User: The target is a pentapeptide repeat-containing protein from Cyanophyceae.

Target sequence: MRFLFESDIISKLNLSLRGADLRNVDLRGAHLCGINLSGTNLGNANLNGADLSNADLRVVTLRGANLMLTNLSNANLSSANLGSANLMLTNLSNANLSKTHLRDADLSSAENWTEDQLSEARFCKTKLPEGCKLNPSRNCDEWQLDTLIE

Starting minibinder sequence: MSKAYAKKIAKALARYKKKSDKEGGDADPKTKRRFDDVRRKAYERNAKDSGMTPEEVEAEVEKYM

A model of the two together, with the target as the first chain:
Amino acid sequence: MRFLFESDIISKLNLSLRGADLRNVDLRGAHLCGINLSGTNLGNANLNGADLSNADLRVVTLRGANLMLTNLSNANLSSANLGSANLMLTNLSNANLSKTHLRDADLSSAENWTEDQLSEARFCKTKLPEGCKLNPSRNCDEWQLDTLIE
Amino acid sequence: MSKAYAKKIAKALARYKKKSDKEGGDADPKTKRRFDDVRRKAYERNAKDSGMTPEEVEAEVEKYM
């Protein structure tokens, strides 16, 4: 699996991975700039140190994924599920977090965030970056309703 | 742990330390505790990820700080 991502073969062959099961995949340090992984299941994937800049991650499941040190600049994470994900030291510059689910996610020490950007996401017991004034449990009541969507 | 990966961790911690220094750095106990916690967690989580101890990760990363 890793060689397909590193060889850029998915992009060159216009392969669709929507709905694909990529749980537990090891993509540490992978060069995935601009990749389209929208709609994939990357639960518990290891993306530590990967370059996902400009990636399309709409509606992706990244529950429990390790995204530490990942470059997410300009990535589209709208409606993604990042519950319990590790986002420490991640570059969030210009990432789209609209309707992104961040229950129990760890964004402490994330870089290049803005409050406007983060305010578009959903929080429950979320570890927000230092200096962020948003309520880290703002959406916990909504979490009860969202368990039916998972 | 690869040299390239250890360098990536070191650069990220250095960037965070620079931000911490602007907010009072080691002279402010709250700011110092936050940086120390980020560093410790980075070592612990990368240790789990690599099959190393946190002390071994620290030793590798400190070569490039």

All structures and binding outcomes here are computed predictions, with no experimental measurement behind them.

Round 1 is p.Tyr16Met/p.Lys41His, in binder helices 1 and 2 respectively. The starting design has no reliable docking position, so the old contacts are unknown. Is the variant predicted to bind more strongly or more weakly?

Reply: More weakly, by prediction. It also lacks a dependable pose, so contacts cannot explain the drop. The starting design remains the parent sequence.

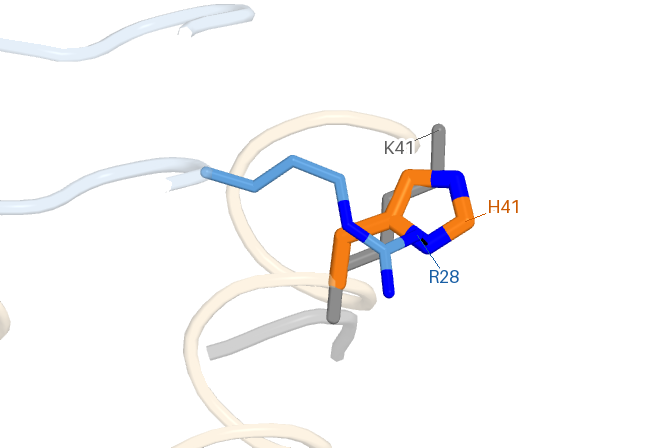
Close-up of p.Lys41His with target Arg28, the old binder overlaid on the new pose, showing the old side chain in gray, the new in orange and the target in blue. Here and below, any dashes link polar atoms that lie close in one sampled model; some don't hold up in repeat predictions, and the text doesn't count them.

User: Round 2 is p.Asp49Glu in helix 2, again with no trustworthy contacts for the old residue. What is the verdict on binding?

Reply: Unfavourable; predicted binding goes down. Glutamate keeps the charge and adds a methylene group, but the binder's placement stays too uncertain to suggest a cause.

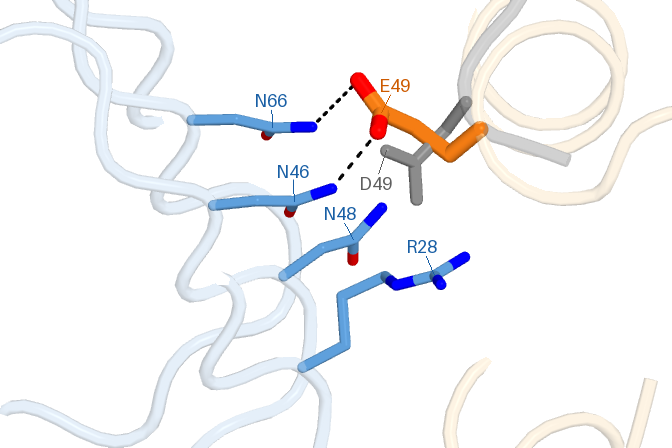
Close-up of p.Asp49Glu with target Arg28, Asn46, Asn48 and Asn66.

User: Round 3 is p.Tyr16His, replacing the helix 1 tyrosine whose contacts are unknown. Will it let the binder engage the target more strongly?

Reply: Yes, more strongly in the prediction, and a credible pose appears. His16 rests against target Leu89 and Glu111, hydrogen bonding to Glu111 and the Leu89 backbone. A compact polar ring may fit where tyrosine is too long, making bonds that methionine cannot. This becomes the parent sequence.

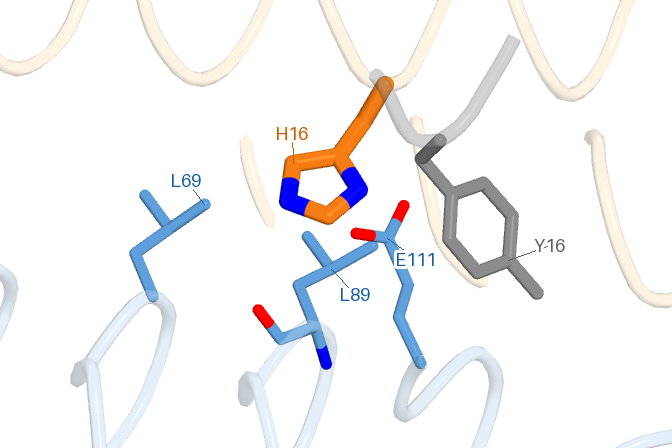
Close-up of p.Tyr16His with target Leu69, Leu89 and Glu111, the old binder overlaid on the new pose.

User: Round 4 is p.Arg34Val/p.Val38Asn in helix 2. Arg34 forms a salt bridge with target Glu130 and hydrogen bonds to Ser108 and the Leu128 backbone, while Val38 lies against target Met88 and Leu89. Would this variant lose grip?

Reply: Yes, its modelled grip loosens, and the pose becomes uncertain. Valine cannot replace arginine's polar bonds, and asparagine brings an amide to a hydrophobic patch. Either mutation could be responsible.

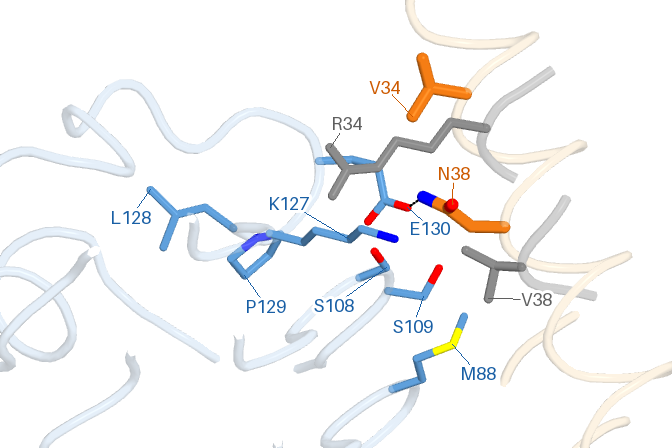
Close-up of p.Arg34Val/p.Val38Asn with target Met88, Ser108, Leu128 and Glu130.

User: Round 5 is p.Lys19Glu in helix 1, where Lys19 forms a salt bridge with target Glu111. True or false: this strengthens binding.

Reply: False; predicted binding gets much weaker, with no reliable placement left. Reversing the charge probably turns attraction to target Glu111 into repulsion.

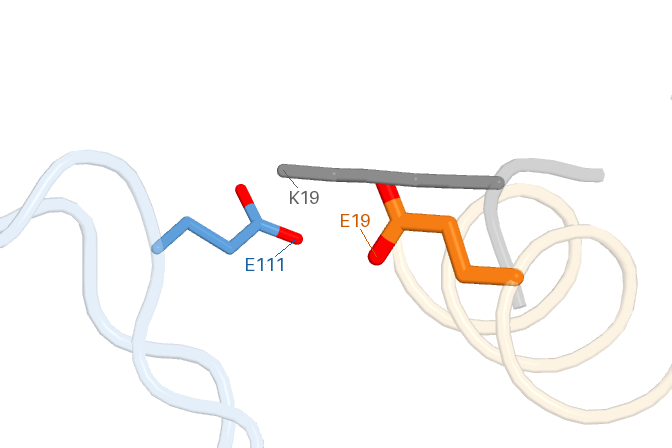
Close-up of p.Lys19Glu with target Glu111.

User: Round 6 is p.Arg15Val/p.Asn46His. Arg15 in helix 1 also pairs with target Glu111, and binder Asn46 in helix 2 hydrogen bonds to target Asn48. Is this a stronger binder than the parent sequence, or a weaker one?

Reply: A far weaker one, as computed, with no settled pose. Valine cannot form the salt bridge, and histidine may not reproduce asparagine's bonding geometry. Their separate costs are unknown.

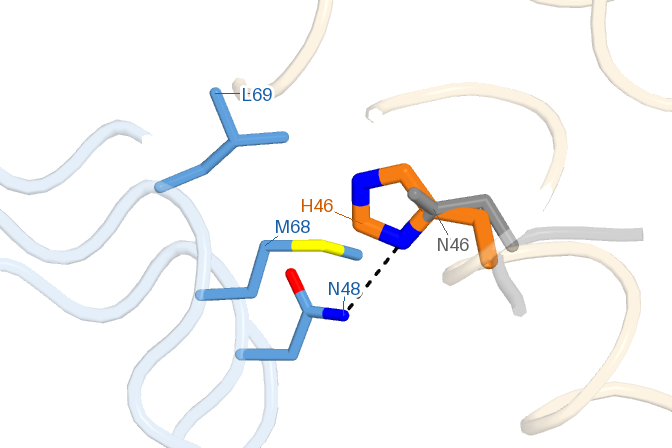
Close-up of p.Asn46His with target Asn48, Met68 and Leu69.

User: Round 7 is p.Ala42Val in helix 2, where Ala42 only grazes target Met68 and Leu89. What verdict would you give it?

Reply: Unfavourable; computed binding falls. Val42 presses against target Met68. Binder Tyr5 gains packing with target Asn48, and binder Asp49 bonds to target Asn66. However, binder Met1 and Tyr5 lose their packing with target Arg28, and Tyr5 also leaves target Gly29. The branched side chain may nudge the whole binder out of position.

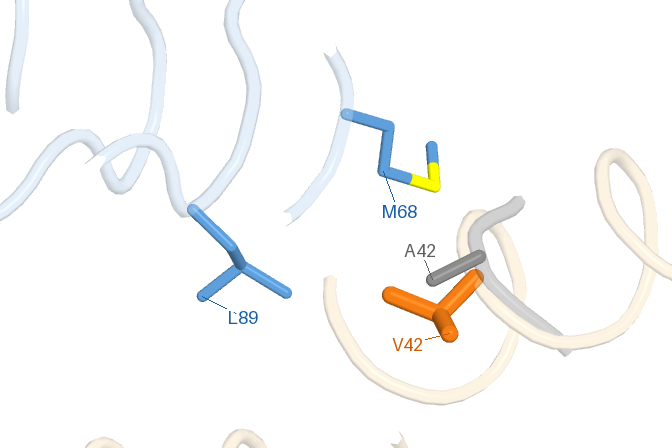
Close-up of p.Ala42Val with target Met68 and Leu89.

User: Round 8 is p.Lys8Tyr in helix 1. Lys8 hydrogen bonds to the backbone of target Gly29 and Gly49. Will tyrosine engage the target more strongly?

Reply: No, less strongly in the model. Tyr8 lies against target Gly49 and bonds to the Leu69 backbone instead. Lysine's flexible, amine-tipped chain probably suits the backbone oxygens of these loops better than a rigid ring does.

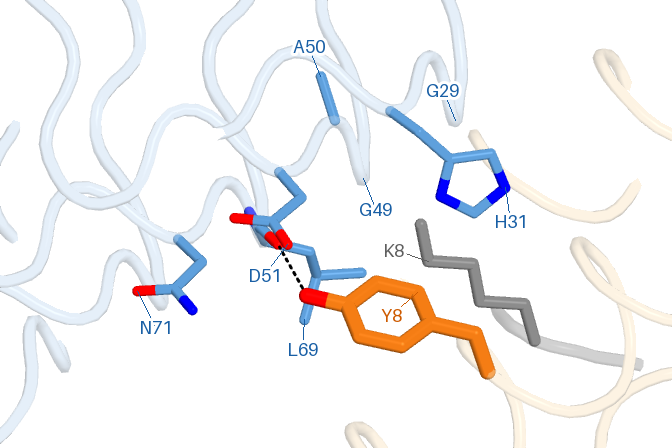
Close-up of p.Lys8Tyr with target Gly29, Gly49 and Leu69.

User: Round 9 is p.Arg45Ser in helix 2, where Arg45 leans on target Met68. Would the binder lose grip?

Reply: No, its predicted grip stays about the same. Ser45 still contacts target Met68, suggesting that arginine's length and charge are dispensable here. The parent sequence keeps Arg45.

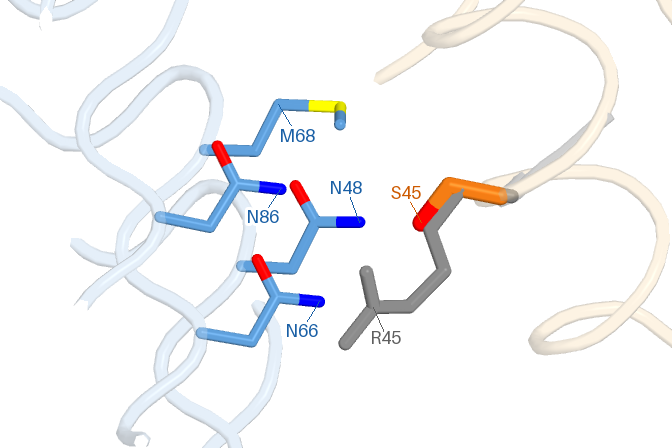
Close-up of p.Arg45Ser with target Asn48, Asn66, Met68 and Asn86.

User: Round 10 is p.Tyr5Asn/p.Arg45Thr. Tyr5 in helix 1 covers target Arg28 and Gly29 and hydrogen bonds to Asn48, while Arg45 touches target Met68. True or false: the pair strengthens binding.

Reply: False; modelled binding weakens, and the docking is no longer reliable. Since position 45 tolerates serine, losing the aromatic ring at position 5 is the likelier cause, though threonine could contribute.

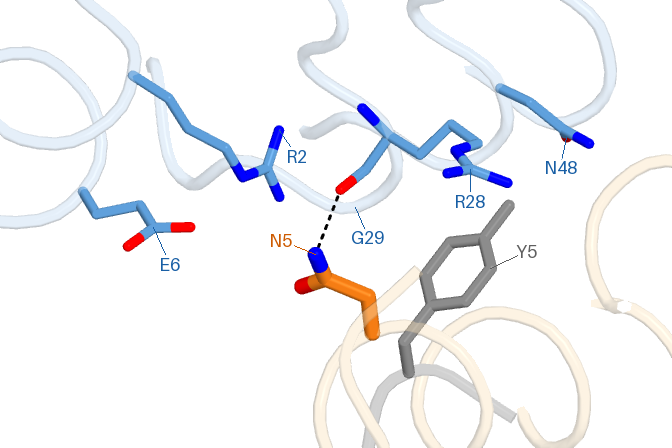
Close-up of p.Tyr5Asn with target Arg28, Gly29 and Asn48.

User: Round 11 is p.Glu23Gln/p.Arg45Gln. Glu23 in helix 1 has no persistent partner on the target, and Arg45 meets target Met68. Which describes the variant better, stronger or weaker?

Reply: Stronger, according to the prediction. Gln23 makes no lasting contact, Gln45 stays against target Met68, and binder Val38 gains packing with target Ser108. Neutral glutamine might let helix 2 sit more comfortably, but the contacts explain little and neither mutation is tested alone. Both enter the parent sequence.

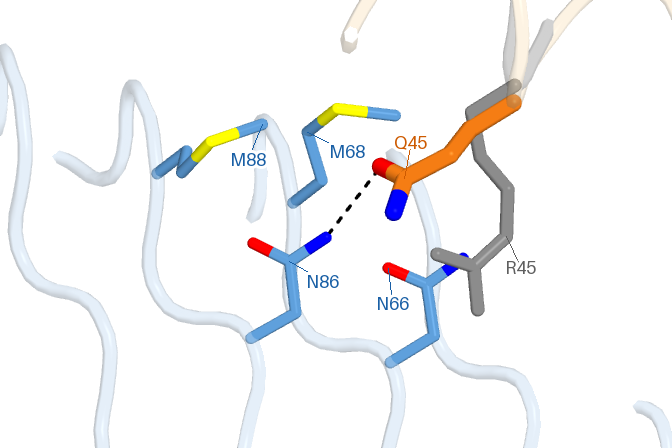
Close-up of p.Arg45Gln with target Asn66, Met68, Asn86 and Met88.

User: Round 12 is p.Tyr5Gln/p.Ser50Tyr. Tyr5 still contacts target Arg28, Gly29 and Asn48, while Ser50 in helix 2 has no regular target partner. What is your verdict?

Reply: Unfavourable; expected binding drops. Gln5 only brushes target Arg2, Glu6 and Arg28, and Tyr50 just reaches that same Arg28. Binder Lys8 loses its bond to the target Gly49 backbone. Removing the ring may unseat the start of helix 1, although Tyr50 could share the blame.

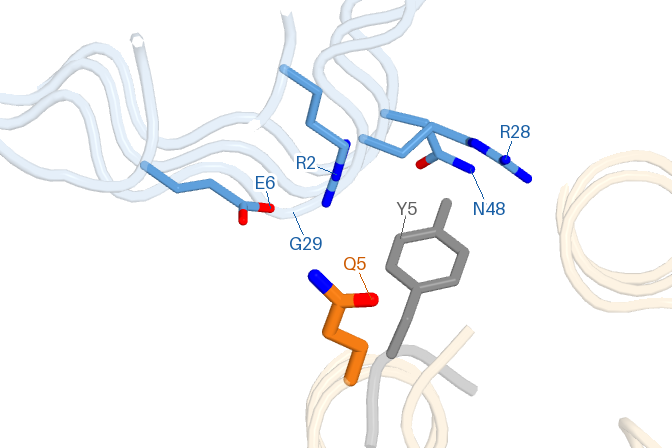
Close-up of p.Tyr5Gln with target Arg2, Glu6, Arg28, Gly29 and Asn48.

User: Round 13 is p.Ala42Val/p.Ser50Tyr. Ala42 lightly touches target Met68, Met88 and Leu89, and Ser50 has no stable contact. Will the larger residues engage the target more strongly?

Reply: No, much less strongly, by prediction. Val42 sits against target Met68 and Leu89, while Tyr50 skims target Arg28 and Asn48. Binder Asp49 gains a hydrogen bond to target Asn66, but binder Arg34 loses its bond to target Ser108. The combined bulk may shift helix 2.

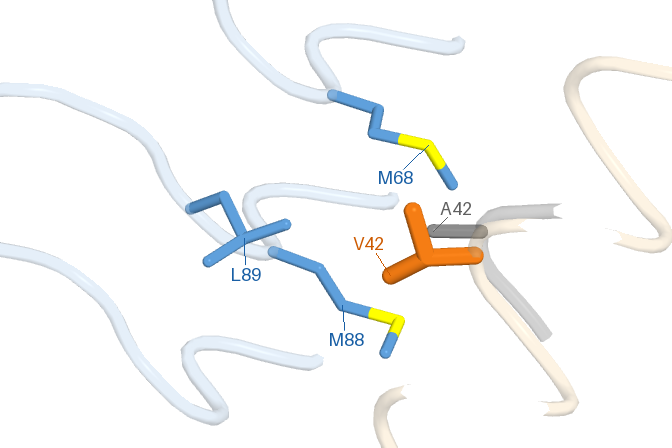
Close-up of p.Ala42Val with target Met68, Met88 and Leu89.

User: Round 14 is p.Ala42Val alone, starting from those same light contacts. Would this variant lose grip?

Reply: Yes, its computed grip loosens. Val42 meets target Met68, and binder His16 and Asp49 gain contacts with target Ser109 and Asn66, respectively. However, His16 loses its bond to target Glu111, binder Tyr5 leaves target Arg28, and binder Leu13 leaves target Leu69. Valine fares worse in two backgrounds, suggesting that this spot needs a small residue.

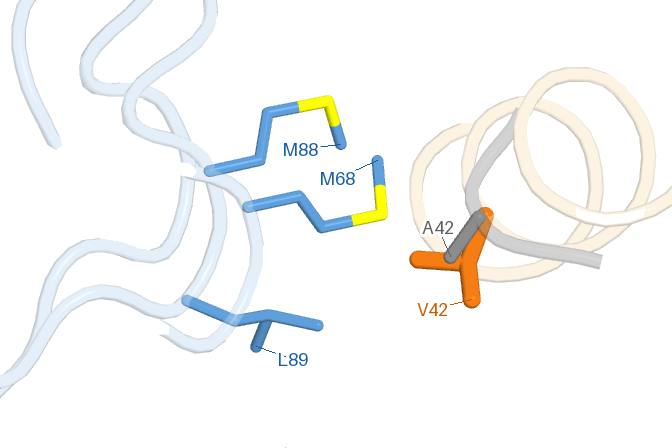
Close-up of p.Ala42Val with target Met68, Met88 and Leu89.

User: Round 15 is p.Ile9Phe/p.Asp49Glu. Ile9 in helix 1 touches target Leu69. Asp49 rests on target Arg28, bonds to it through its own backbone, and hydrogen bonds to target Asn46 and Asn48. True or false: this strengthens binding.

Reply: True, predicted binding improves. Phe9 keeps the contact with target Leu69, while Glu49 retains the hydrogen bonds and adds one to target Asn66. Binder Tyr5 shifts its packing from target Arg28 and Gly29 to Asn48, Gly49 and Leu69, and binder Leu13 leaves that leucine.

The ring may cover the leucine better, and the longer acid may reach more amides. Neither earns sole credit, especially as p.Asp49Glu alone fares worse on the starting design in round 2. Both join the parent sequence.

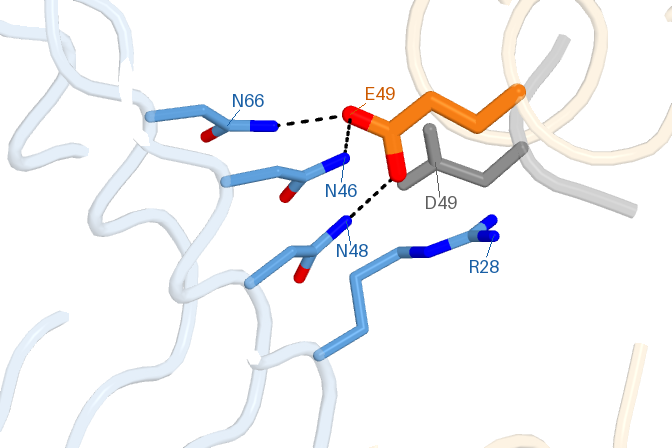
Close-up of p.Asp49Glu with target Arg28, Asn46, Asn48 and Asn66.

User: Round 16 applies p.Tyr5Gln/p.Ser50Tyr to this parent sequence. Tyr5 now lies across target Asn48, Gly49 and Leu69 and bonds to Asn48, while Ser50 has no consistent contact. Is the variant stronger or weaker?

Reply: Far weaker in the prediction, with no dependable pose. Glutamine probably cannot replace tyrosine's broad surface across these loops, though its effect cannot be separated from that of Tyr50.

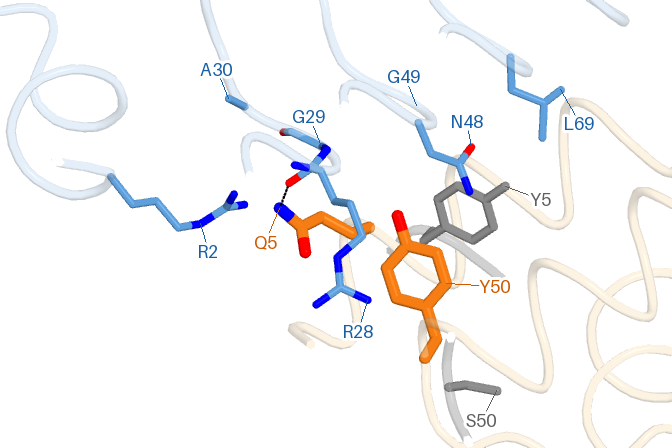
Close-up of p.Tyr5Gln/p.Ser50Tyr with target Arg28, Asn48, Gly49 and Leu69.

User: Round 17 is p.Glu49Asp/p.Ser50Tyr. Glu49 hydrogen bonds to target Arg28, Asn46, Asn48 and Asn66, and Ser50 still lacks a steady partner. What is the verdict?

Reply: Unfavourable; modelled binding falls sharply. Asp49 holds target Arg28 and Asn48 but lacks the bonds to target Asn46 and Asn66, and Tyr50 finds no lasting contact. Shorter reach may matter, but every variant containing Tyr50 fares worse, so either mutation could contribute.

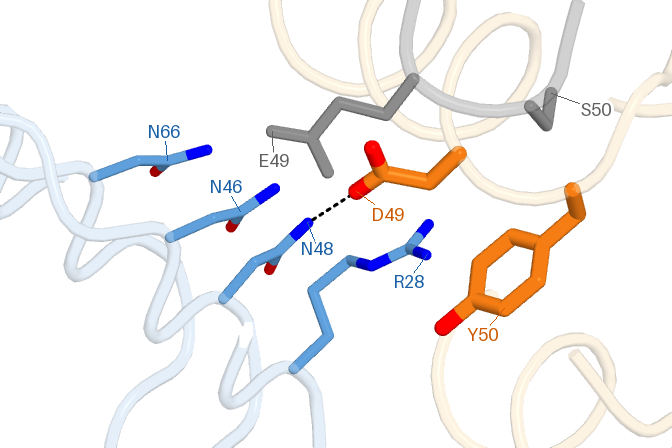
Close-up of p.Glu49Asp/p.Ser50Tyr with target Arg28, Asn46, Asn48 and Asn66.

User: Which design is best overall?

Reply: The round 15 design, carrying p.Ile9Phe/p.Tyr16His/p.Glu23Gln/p.Arg45Gln/p.Asp49Glu. It is predicted to bind far better than the start, with a confidently modelled interface.

Final sequence: MSKAYAKKFAKALARHKKKSDKQGGDADPKTKRRFDDVRRKAYEQNAKESGMTPEEVEAEVEKYM

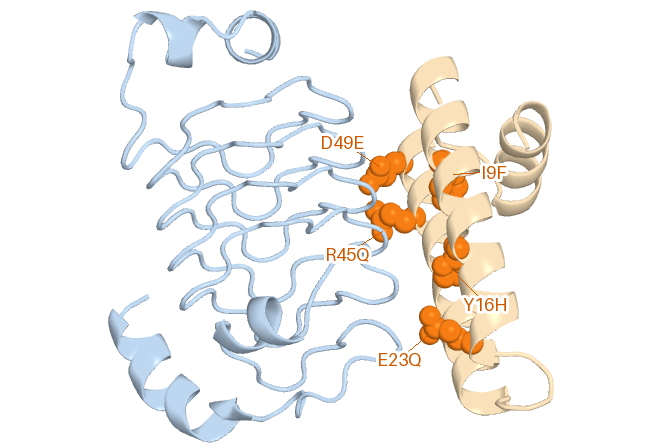
The whole final complex, with the target in pale blue, the binder in pale orange and side chains that differ from the start as orange spheres.

User: What does this target want from a binder?

Reply: The predictions favour covering the hydrophobic residues on its loops. Binder Tyr5 and Phe9 supply aromatic rings at target Leu69, and binder Val38 meets target Leu89. Binder Ala42 and Gln45 provide a small side chain and a neutral one at target Met68. A compact polar ring at binder position 16 is the only gain traced to a single mutation, and His16 ends up against target Leu89, bonded to Ser109.

Around that patch, the predictions favour matched polar partners. Positive residues at binder positions 15 and 19 suit target Glu111, although only Arg15 retains its salt bridge in the final model. Binder Lys8 and Arg34 offer long hydrogen bond donors to the target backbone at Gly49 and Leu128. Binder Asn46 bonds to target Asn48, and binder Glu49 spans target Asn46, Asn48 and Asn66.

On the binder, they argue against a negative charge at 19, tyrosine at 8 and valine's extra bulk at 42. Less certainly, because these mutations come only in pairs, they also disfavour an amide at 5 and tyrosine at 50.